Client: My target is L-dopachrome isomerase from Pusillibacter faecalis, or possibly one domain of it: MPHIQVNATCPIDREQEQQLIAQIGDAISLLPGMKAEYLMIRLEDDCRLFFGGTGSCAFVEIDRFGRIPEEASQALTERLSDILERVLDISRDRMYLKYTENPYWGCHGRNF

My starting design is a nanobody: EVQLVESGGGLVQAGGSLRLSCVASGIDIEDEVMAWYRQPPGNERDWVATIFDDFIHYADSVKGRFTVSRDNAKNTLYLQMNSLEPEDTATYYCWDGDDDIWGQGTLVTVSS

A model of the two together, with the target as the first chain:
Amino acid sequence: MPHIQVNATCPIDREQEQQLIAQIGDAISLLPGMKAEYLMIRLEDDCRLFFGGTGSCAFVEIDRFGRIPEEASQALTERLSDILERVLDISRDRMYLKYTENPYWGCHGRNF
Amino acid sequence: EVQLVESGGGLVQAGGSLRLSCVASGIDIEDEVMAWYRQPPGNERDWVATIFDDFIHYADSVKGRFTVSRDNAKNTLYLQMNSLEPEDTATYYCWDGDDDIWGQGTLVTVSS
């Protein structure tokens, strides 16, 4: 059920796409009860993001049904920052990560 | 193989109480989105309540009267139903939302 959207100013080629999908998929298990098979990943490249300073930047959205434990979110932020820095060469100082807890989530044609 | 088995249904007078159980096998309910649904005679299945981690959400029609809980050691989900009304008459189902697995249901009849 989790959804992660990466919005990056740089282009994302096919090799980088495959690396992001694999590594973000592995990282989602840091959230309790989450598995890569339930994760939907959205990648947006060449985004018109304007952030102070120079160089590429990214805005990451993490959506989950229900609650997100504080310690788990801290661990996931650290891991996702590392992934984007290694794969996309985006400094962690030029990222925002936003977590959204959702009381409603549709799956199998029904709400959870 | 995942299986859910409901029990505890029966005939009860209006204003009474009843506790339903759903015993799960093949999964750990602690890791799953679990829910109760009910199907009144001749009608569609209606959502009753959902539990995931420490997030619990109720349909407006049962809020304040029904309580969902679980015992992870027994791998069992509970529905405590208080102040029962004839409109609560239905077959009650346990649902594993992550795997889309349903129990066989347990019939609750509330007489006036």

How does it sit on the target?

Consultant: The structures and binding outcomes here all come from computation, and none is a measurement. Numbering runs sequentially along each chain, with no antibody scheme. The binder's CDR1 and CDR2 meet the target's Phe65 and Phe112, with CDR2 also reaching Met1, Arg64 and the loop at Pro103. CDR3 lies along the target's Tyr38, His108 and Arg110. From the binder's framework, Tyr37 hydrogen-bonds to the backbone of target Asn111, and Trp102 rests against target Arg110.

Client: I'll call the best design so far the parent and compare each mutant with it. The binder's Val33, in CDR1, sits against the target's Phe65 and Phe112. What is the expected affinity change for V33L?

Consultant: A predicted decrease, and the mutant has no reliable pose. Leucine is just as hydrophobic but reaches farther, so it may fit poorly against those rings.

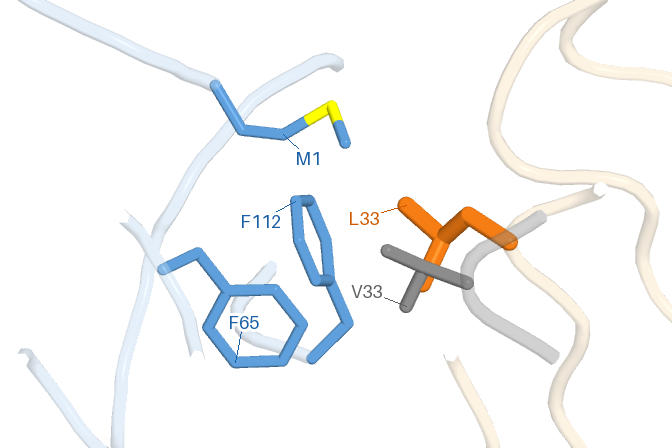
V33L near the target's Met1, Phe65 and Phe112, with the old side chain gray, the new one orange and target residues blue. Here and below, any dashes link polar atoms that lie close in one sampled model; the discussion ignores those that don't recur across predictions.

Client: His57, in CDR2, touches the target's Tyr104. Would H57W make the binder better?

Consultant: Probably not; it looks far worse, with no dependable placement on the target. The broad, rigid indole may need more room than this site offers.

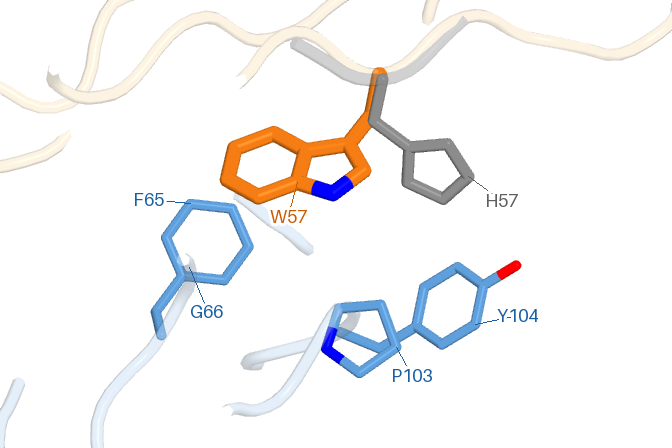
H57W overlaid on the parent's pose, with the target's Phe65, Pro103 and Tyr104.

Client: Gly97, in CDR3, hydrogen-bonds through its backbone to the target's His108. Can you tell me whether G97L damages the interface?

Consultant: Yes, binding likely suffers. The mutant's position is uncertain, so I can only suggest that leucine extends too far for this spot.

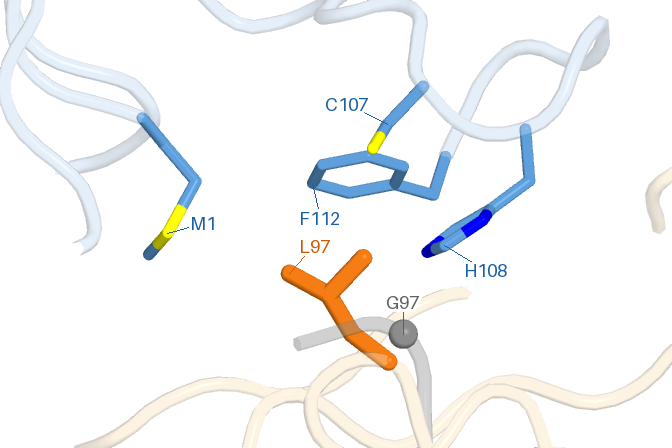
G97L beside the target's Met1, Cys107, His108 and Phe112.

Client: Trp95, also in CDR3, lies against the target's Arg110 and Phe112. Does W95H make this a better binder?

Consultant: No, a much worse one by prediction, and no clear pose emerges. Tryptophan offers a wide face to arginine and aromatic side chains, which the smaller, more polar histidine probably cannot match.

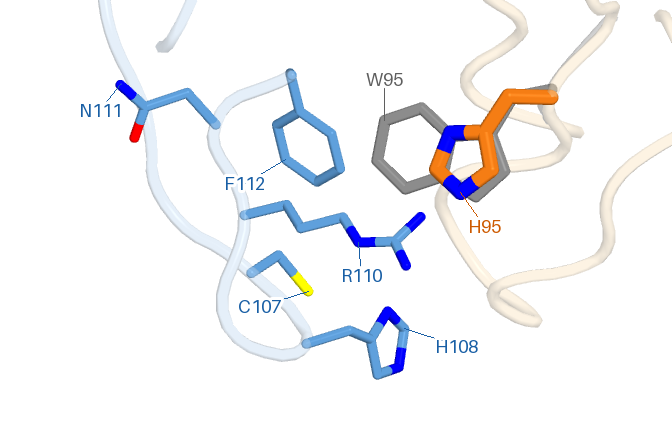
W95H with the target's His108, Arg110 and Phe112.

Client: Val33 meets the target's Phe65 and Phe112, while Phe55 in CDR2 covers its Phe65, Gly66, Arg67 and Pro103. What's the likely effect of V33I with F55W?

Consultant: Likely a loss in binding, without a trustworthy pose. Both replacements add bulk and could crowd the target's Phe65, but either might be responsible.

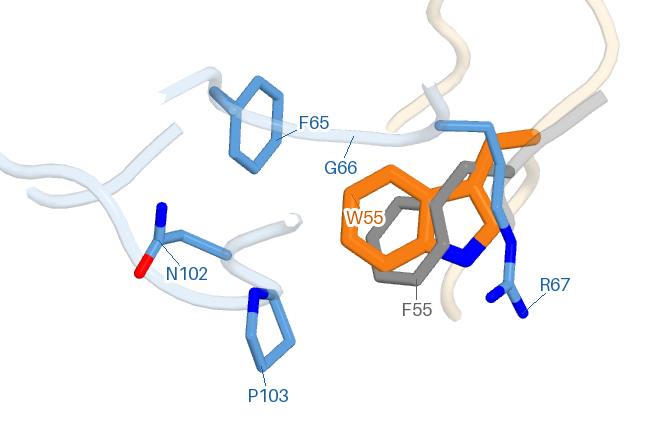
F55W beside the target's Phe65, Gly66, Arg67 and Pro103.

Client: In CDR2, Phe52 nestles against the target's Met1, Met34, Arg64 and Phe65, and Asp53 forms a salt bridge with that Arg64. Would F52Y with D53W hurt how the binder sticks?

Consultant: Yes, it's predicted to hurt badly, leaving the binding arrangement unresolved. The tyrosine hydroxyl or the bulky tryptophan may be hard to accommodate; this pair cannot tell us which.

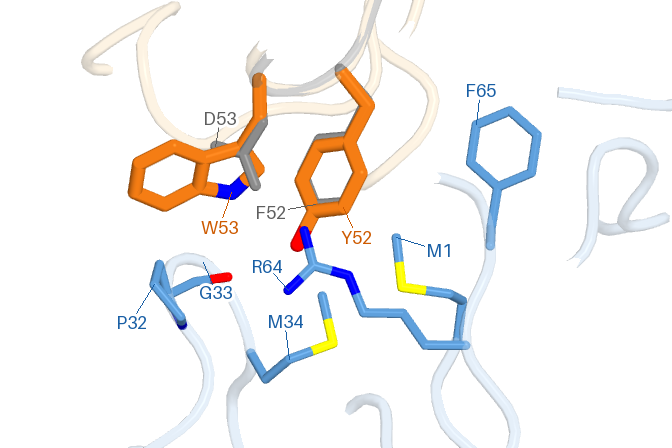
F52Y and D53W overlaid on the parent's pose, with the target's Met1, Pro32, Met34, Arg64 and Phe65.

Client: Back to His57, which touches the target's Tyr104. What affinity change is expected for H57K?

Consultant: A predicted increase, so this mutant becomes the parent. Lys57 lies along the target's Phe65 and hydrogen-bonds to the backbone of its Pro103 and Phe112. A slim, flexible chain ending in an amine can apparently reach backbone oxygens that the rings of histidine and tryptophan cannot.

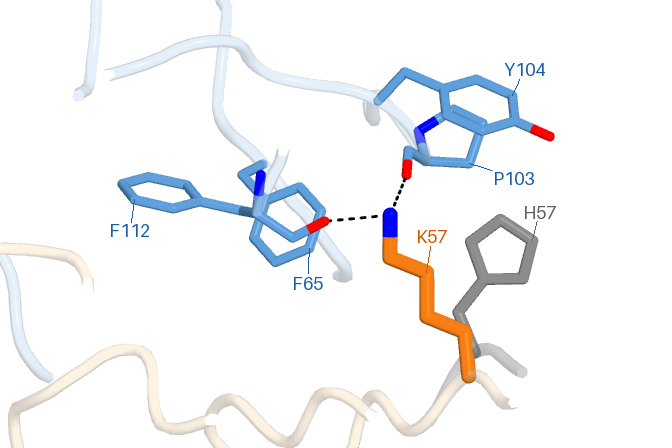
H57K among the target's Phe65, Pro103, Tyr104 and Phe112.

Client: Lys57 now has those contacts, and Asp99 in CDR3 hydrogen-bonds to the target's Tyr38. Would K57H with D99N improve the binder?

Consultant: Probably not; it looks worse. Asn99 keeps the bond to Tyr38, whereas His57 makes no lasting contact with the target. Giving up lysine is the likelier cause, though D99N is not tested alone.

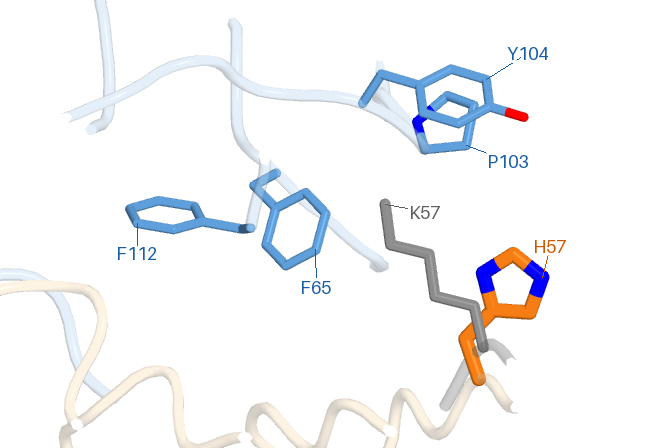
K57H with the target's Phe65, Pro103, Tyr104 and Phe112.

Client: Thr50, in CDR2, rests on the target's Phe65 and Phe112. Can you say whether T50D damages the interface?

Consultant: Yes, binding likely suffers severely, and the mutant cannot be placed with confidence. Burying a carboxylate against phenyl rings would strip away its water with little in return.

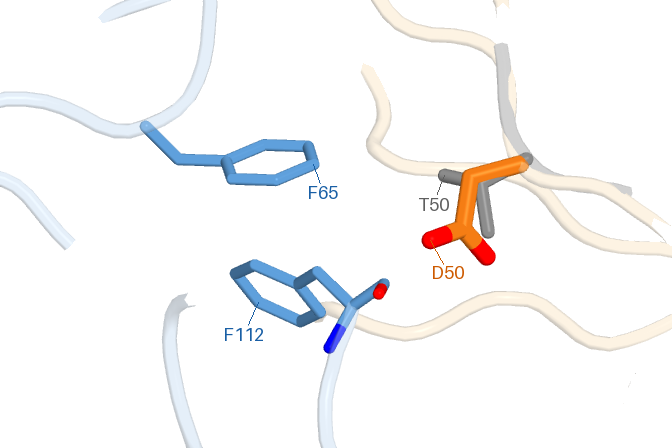
T50D overlaid on the parent's pose, with the target's Phe65 and Phe112.

Client: Phe55 spans the target's Phe65, Gly66, Arg67 and Pro103. Does F55D give a better binder?

Consultant: No, a worse one is predicted. Asp55 hydrogen-bonds to the backbone of Arg67 but loses the ring's packing. That bond seems a poor trade for broad surface contact.

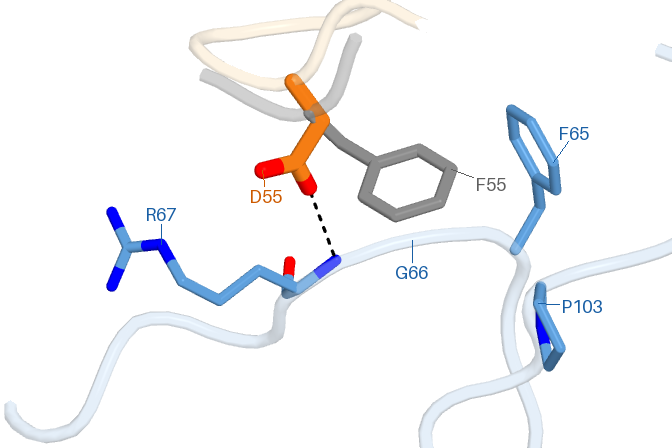
F55D against the target's Phe65, Gly66, Arg67 and Pro103.

Client: Asp100, in CDR3, leans on the target's His108. What's the likely effect of D100F?

Consultant: Likely a large loss in binding, with no convincing pose. The old contact does not explain so big a drop. Perhaps the ring disturbs CDR3, or the negative charge matters near the target's Arg110.

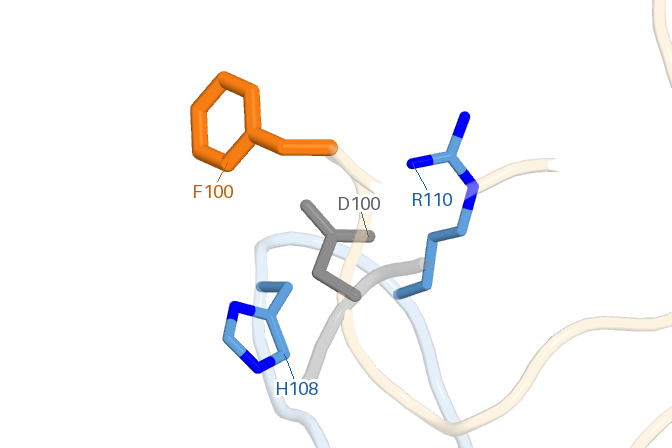
D100F overlaid on the parent's pose, with the target's His108 and Arg110.

Client: Gly97 and Asp98 both hydrogen-bond through their backbones to the target's His108, and Asp98 also touches its Tyr38. Would G97V with D98M hurt binding?

Consultant: No, it should help, actually, and both replacements go into the parent. The backbone bonds survive, Val97 adds packing against the target's Phe112, and Met98 reaches its Met1 as well as Tyr38. Added hydrophobic contact is a plausible reason, with valine perhaps compact enough where leucine is not, but neither replacement can take sole credit.

Other contacts shift too. The binder's Glu32 gains a hydrogen bond to target Tyr38 as Asp99 loses its own. The binder's Tyr37 now meets target Arg110, while its Arg45 comes close to that like charge. The binder's Trp95 leaves target Phe112, and Asp53 loses its salt bridge.

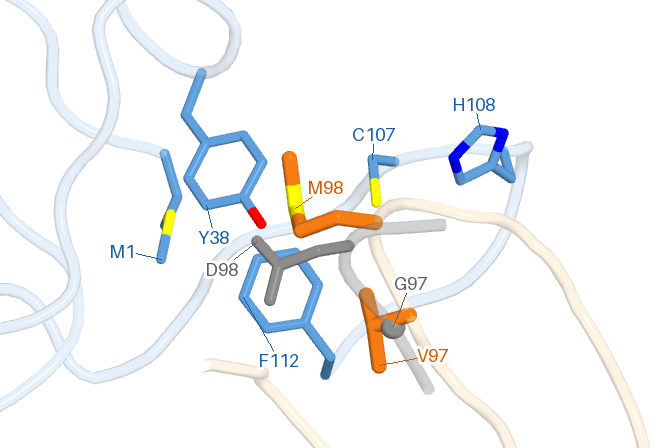
G97V and D98M with the target's Met1, Tyr38, His108 and Phe112.

Client: In this parent, Phe52 touches the target's Met1, Gly33, Met34, Arg64 and Phe65. What is the expected affinity change for F52E?

Consultant: A predicted decrease. Glu52 forms a salt bridge with Arg64 and still touches Phe65, but the rest of its packing goes, as does the bond from the binder's Glu32 to target Tyr38. Filling this largely nonpolar site seems to matter more than pairing charges.

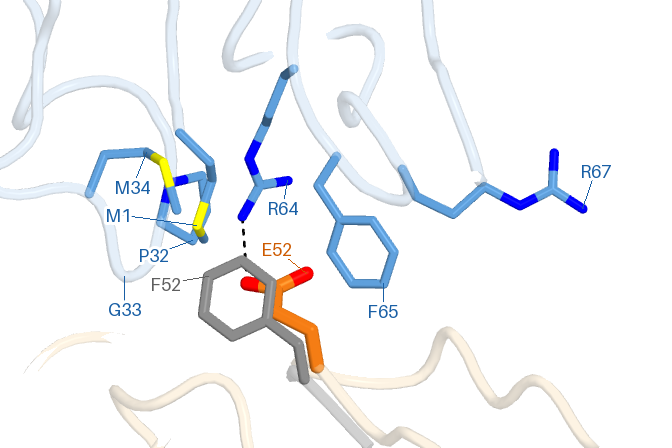
F52E among the target's Met1, Gly33, Met34, Arg64 and Phe65.

Client: Lys57 lies on the target's Phe65 and bonds to the backbone of its Pro103 and Phe112. Would K57W make the binder better?

Consultant: Probably not; it looks far worse, and its pose is unreliable. Tryptophan again fares badly here, presumably through its bulk, and this time it also removes lysine's amine.

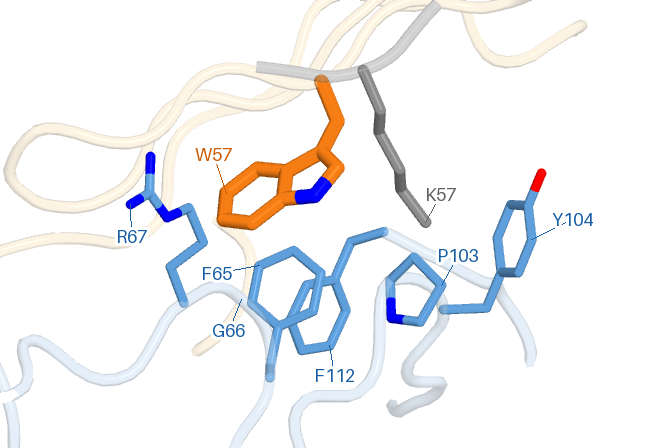
K57W beside the target's Phe65, Pro103, Tyr104 and Phe112.

Client: Asp53 now has no consistent partner on the target. Can you tell me whether D53I damages the interface?

Consultant: No, it likely benefits binding, and it joins the parent. Ile53 settles against the target's Pro32. Exchanging an unpaired charge for hydrophobic contact with the proline ring probably explains the gain.

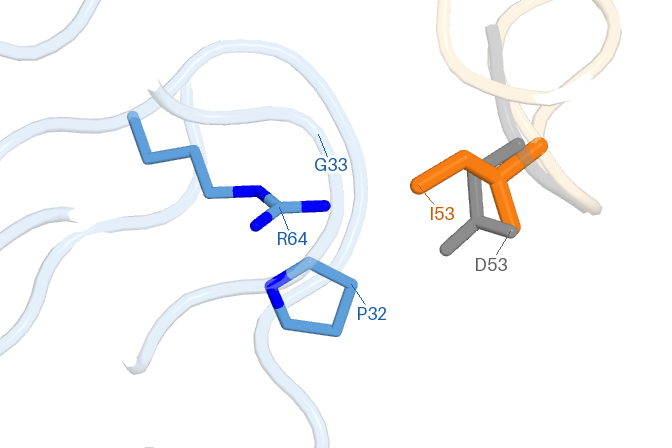
D53I near the target's Pro32, Gly33 and Arg64.

Client: Phe55 still covers the target's Phe65, Gly66, Arg67 and Pro103. Does F55A make this a better binder?

Consultant: No, the prediction is for a worse one. Ala55 only grazes Gly66. Since an uncharged replacement loses ground as aspartate does, the missing ring looks like the common cause.

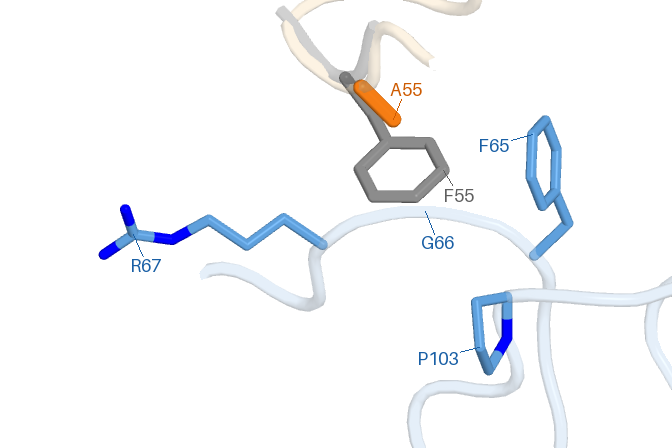
F55A with the target's Phe65, Gly66, Arg67 and Pro103.

Client: Ile53 touches the target's Pro32, while Val97 contacts its Phe112 and has a backbone bond to its His108. What's the likely effect of I53D with V97A?

Consultant: Likely a large loss in binding. Asp53 regains the salt bridge to target Arg64, and Ala97 keeps valine's partners. The binder's Met98 picks up target Phe112, while Trp95 loses contact with target His108. Undoing D53I probably costs something, and alanine may fill its space less well, but the contacts do not fully explain the size of the drop.

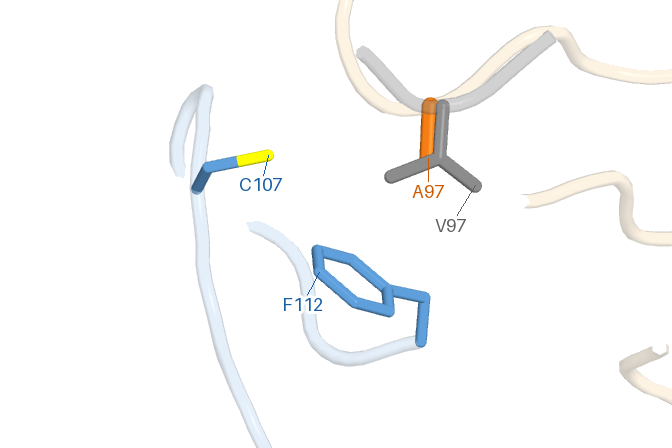
V97A beside the target's Cys107 and Phe112.

Client: Which design comes out best overall?

Consultant: The one carrying D53I, H57K, G97V and D98M: EVQLVESGGGLVQAGGSLRLSCVASGIDIEDEVMAWYRQPPGNERDWVATIFIDFIKYADSVKGRFTVSRDNAKNTLYLQMNSLEPEDTATYYCWDVMDDIWGQGTLVTVSS

It is predicted to bind far better than the starting design, with moderate confidence in the modelled interface.

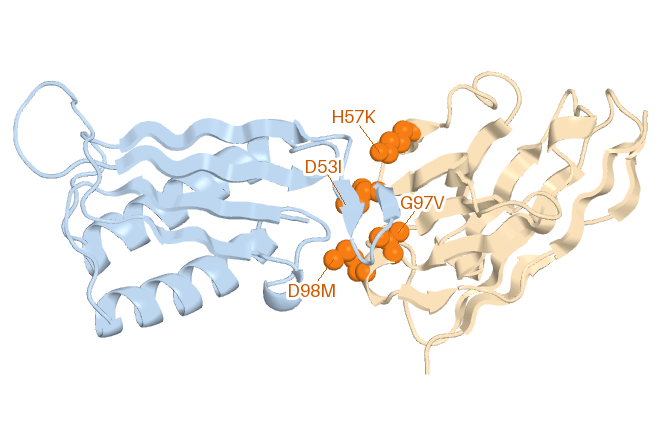
The final complex, with the target pale blue, the binder pale orange and side chains that differ from the start as orange spheres.

Client: So what does this target want from a binder?

Consultant: The predictions favor close, well-sized packing around the target's Phe65 and Phe112. On the binder, that means compact Val33 and Thr50, with phenylalanine rings at 52 and 55. Lysine suits 57, where it reaches the target's backbone, and isoleucine at 53 suits the target's Pro32.

In CDR3, they favor Trp95 against the target's His108 and Arg110, Asp100 beside His108, and Val97 with Met98 as a pair, adding hydrophobic contact while keeping their backbone bonds to His108.

They argue against leucine at 33 or 97, tryptophan at 57, histidine at 95, phenylalanine at 100, and acidic residues at 50, 52 or 55. Above all, avoid trading packing for an isolated polar contact: even a salt bridge to the target's Arg64 is not predicted to repay that loss.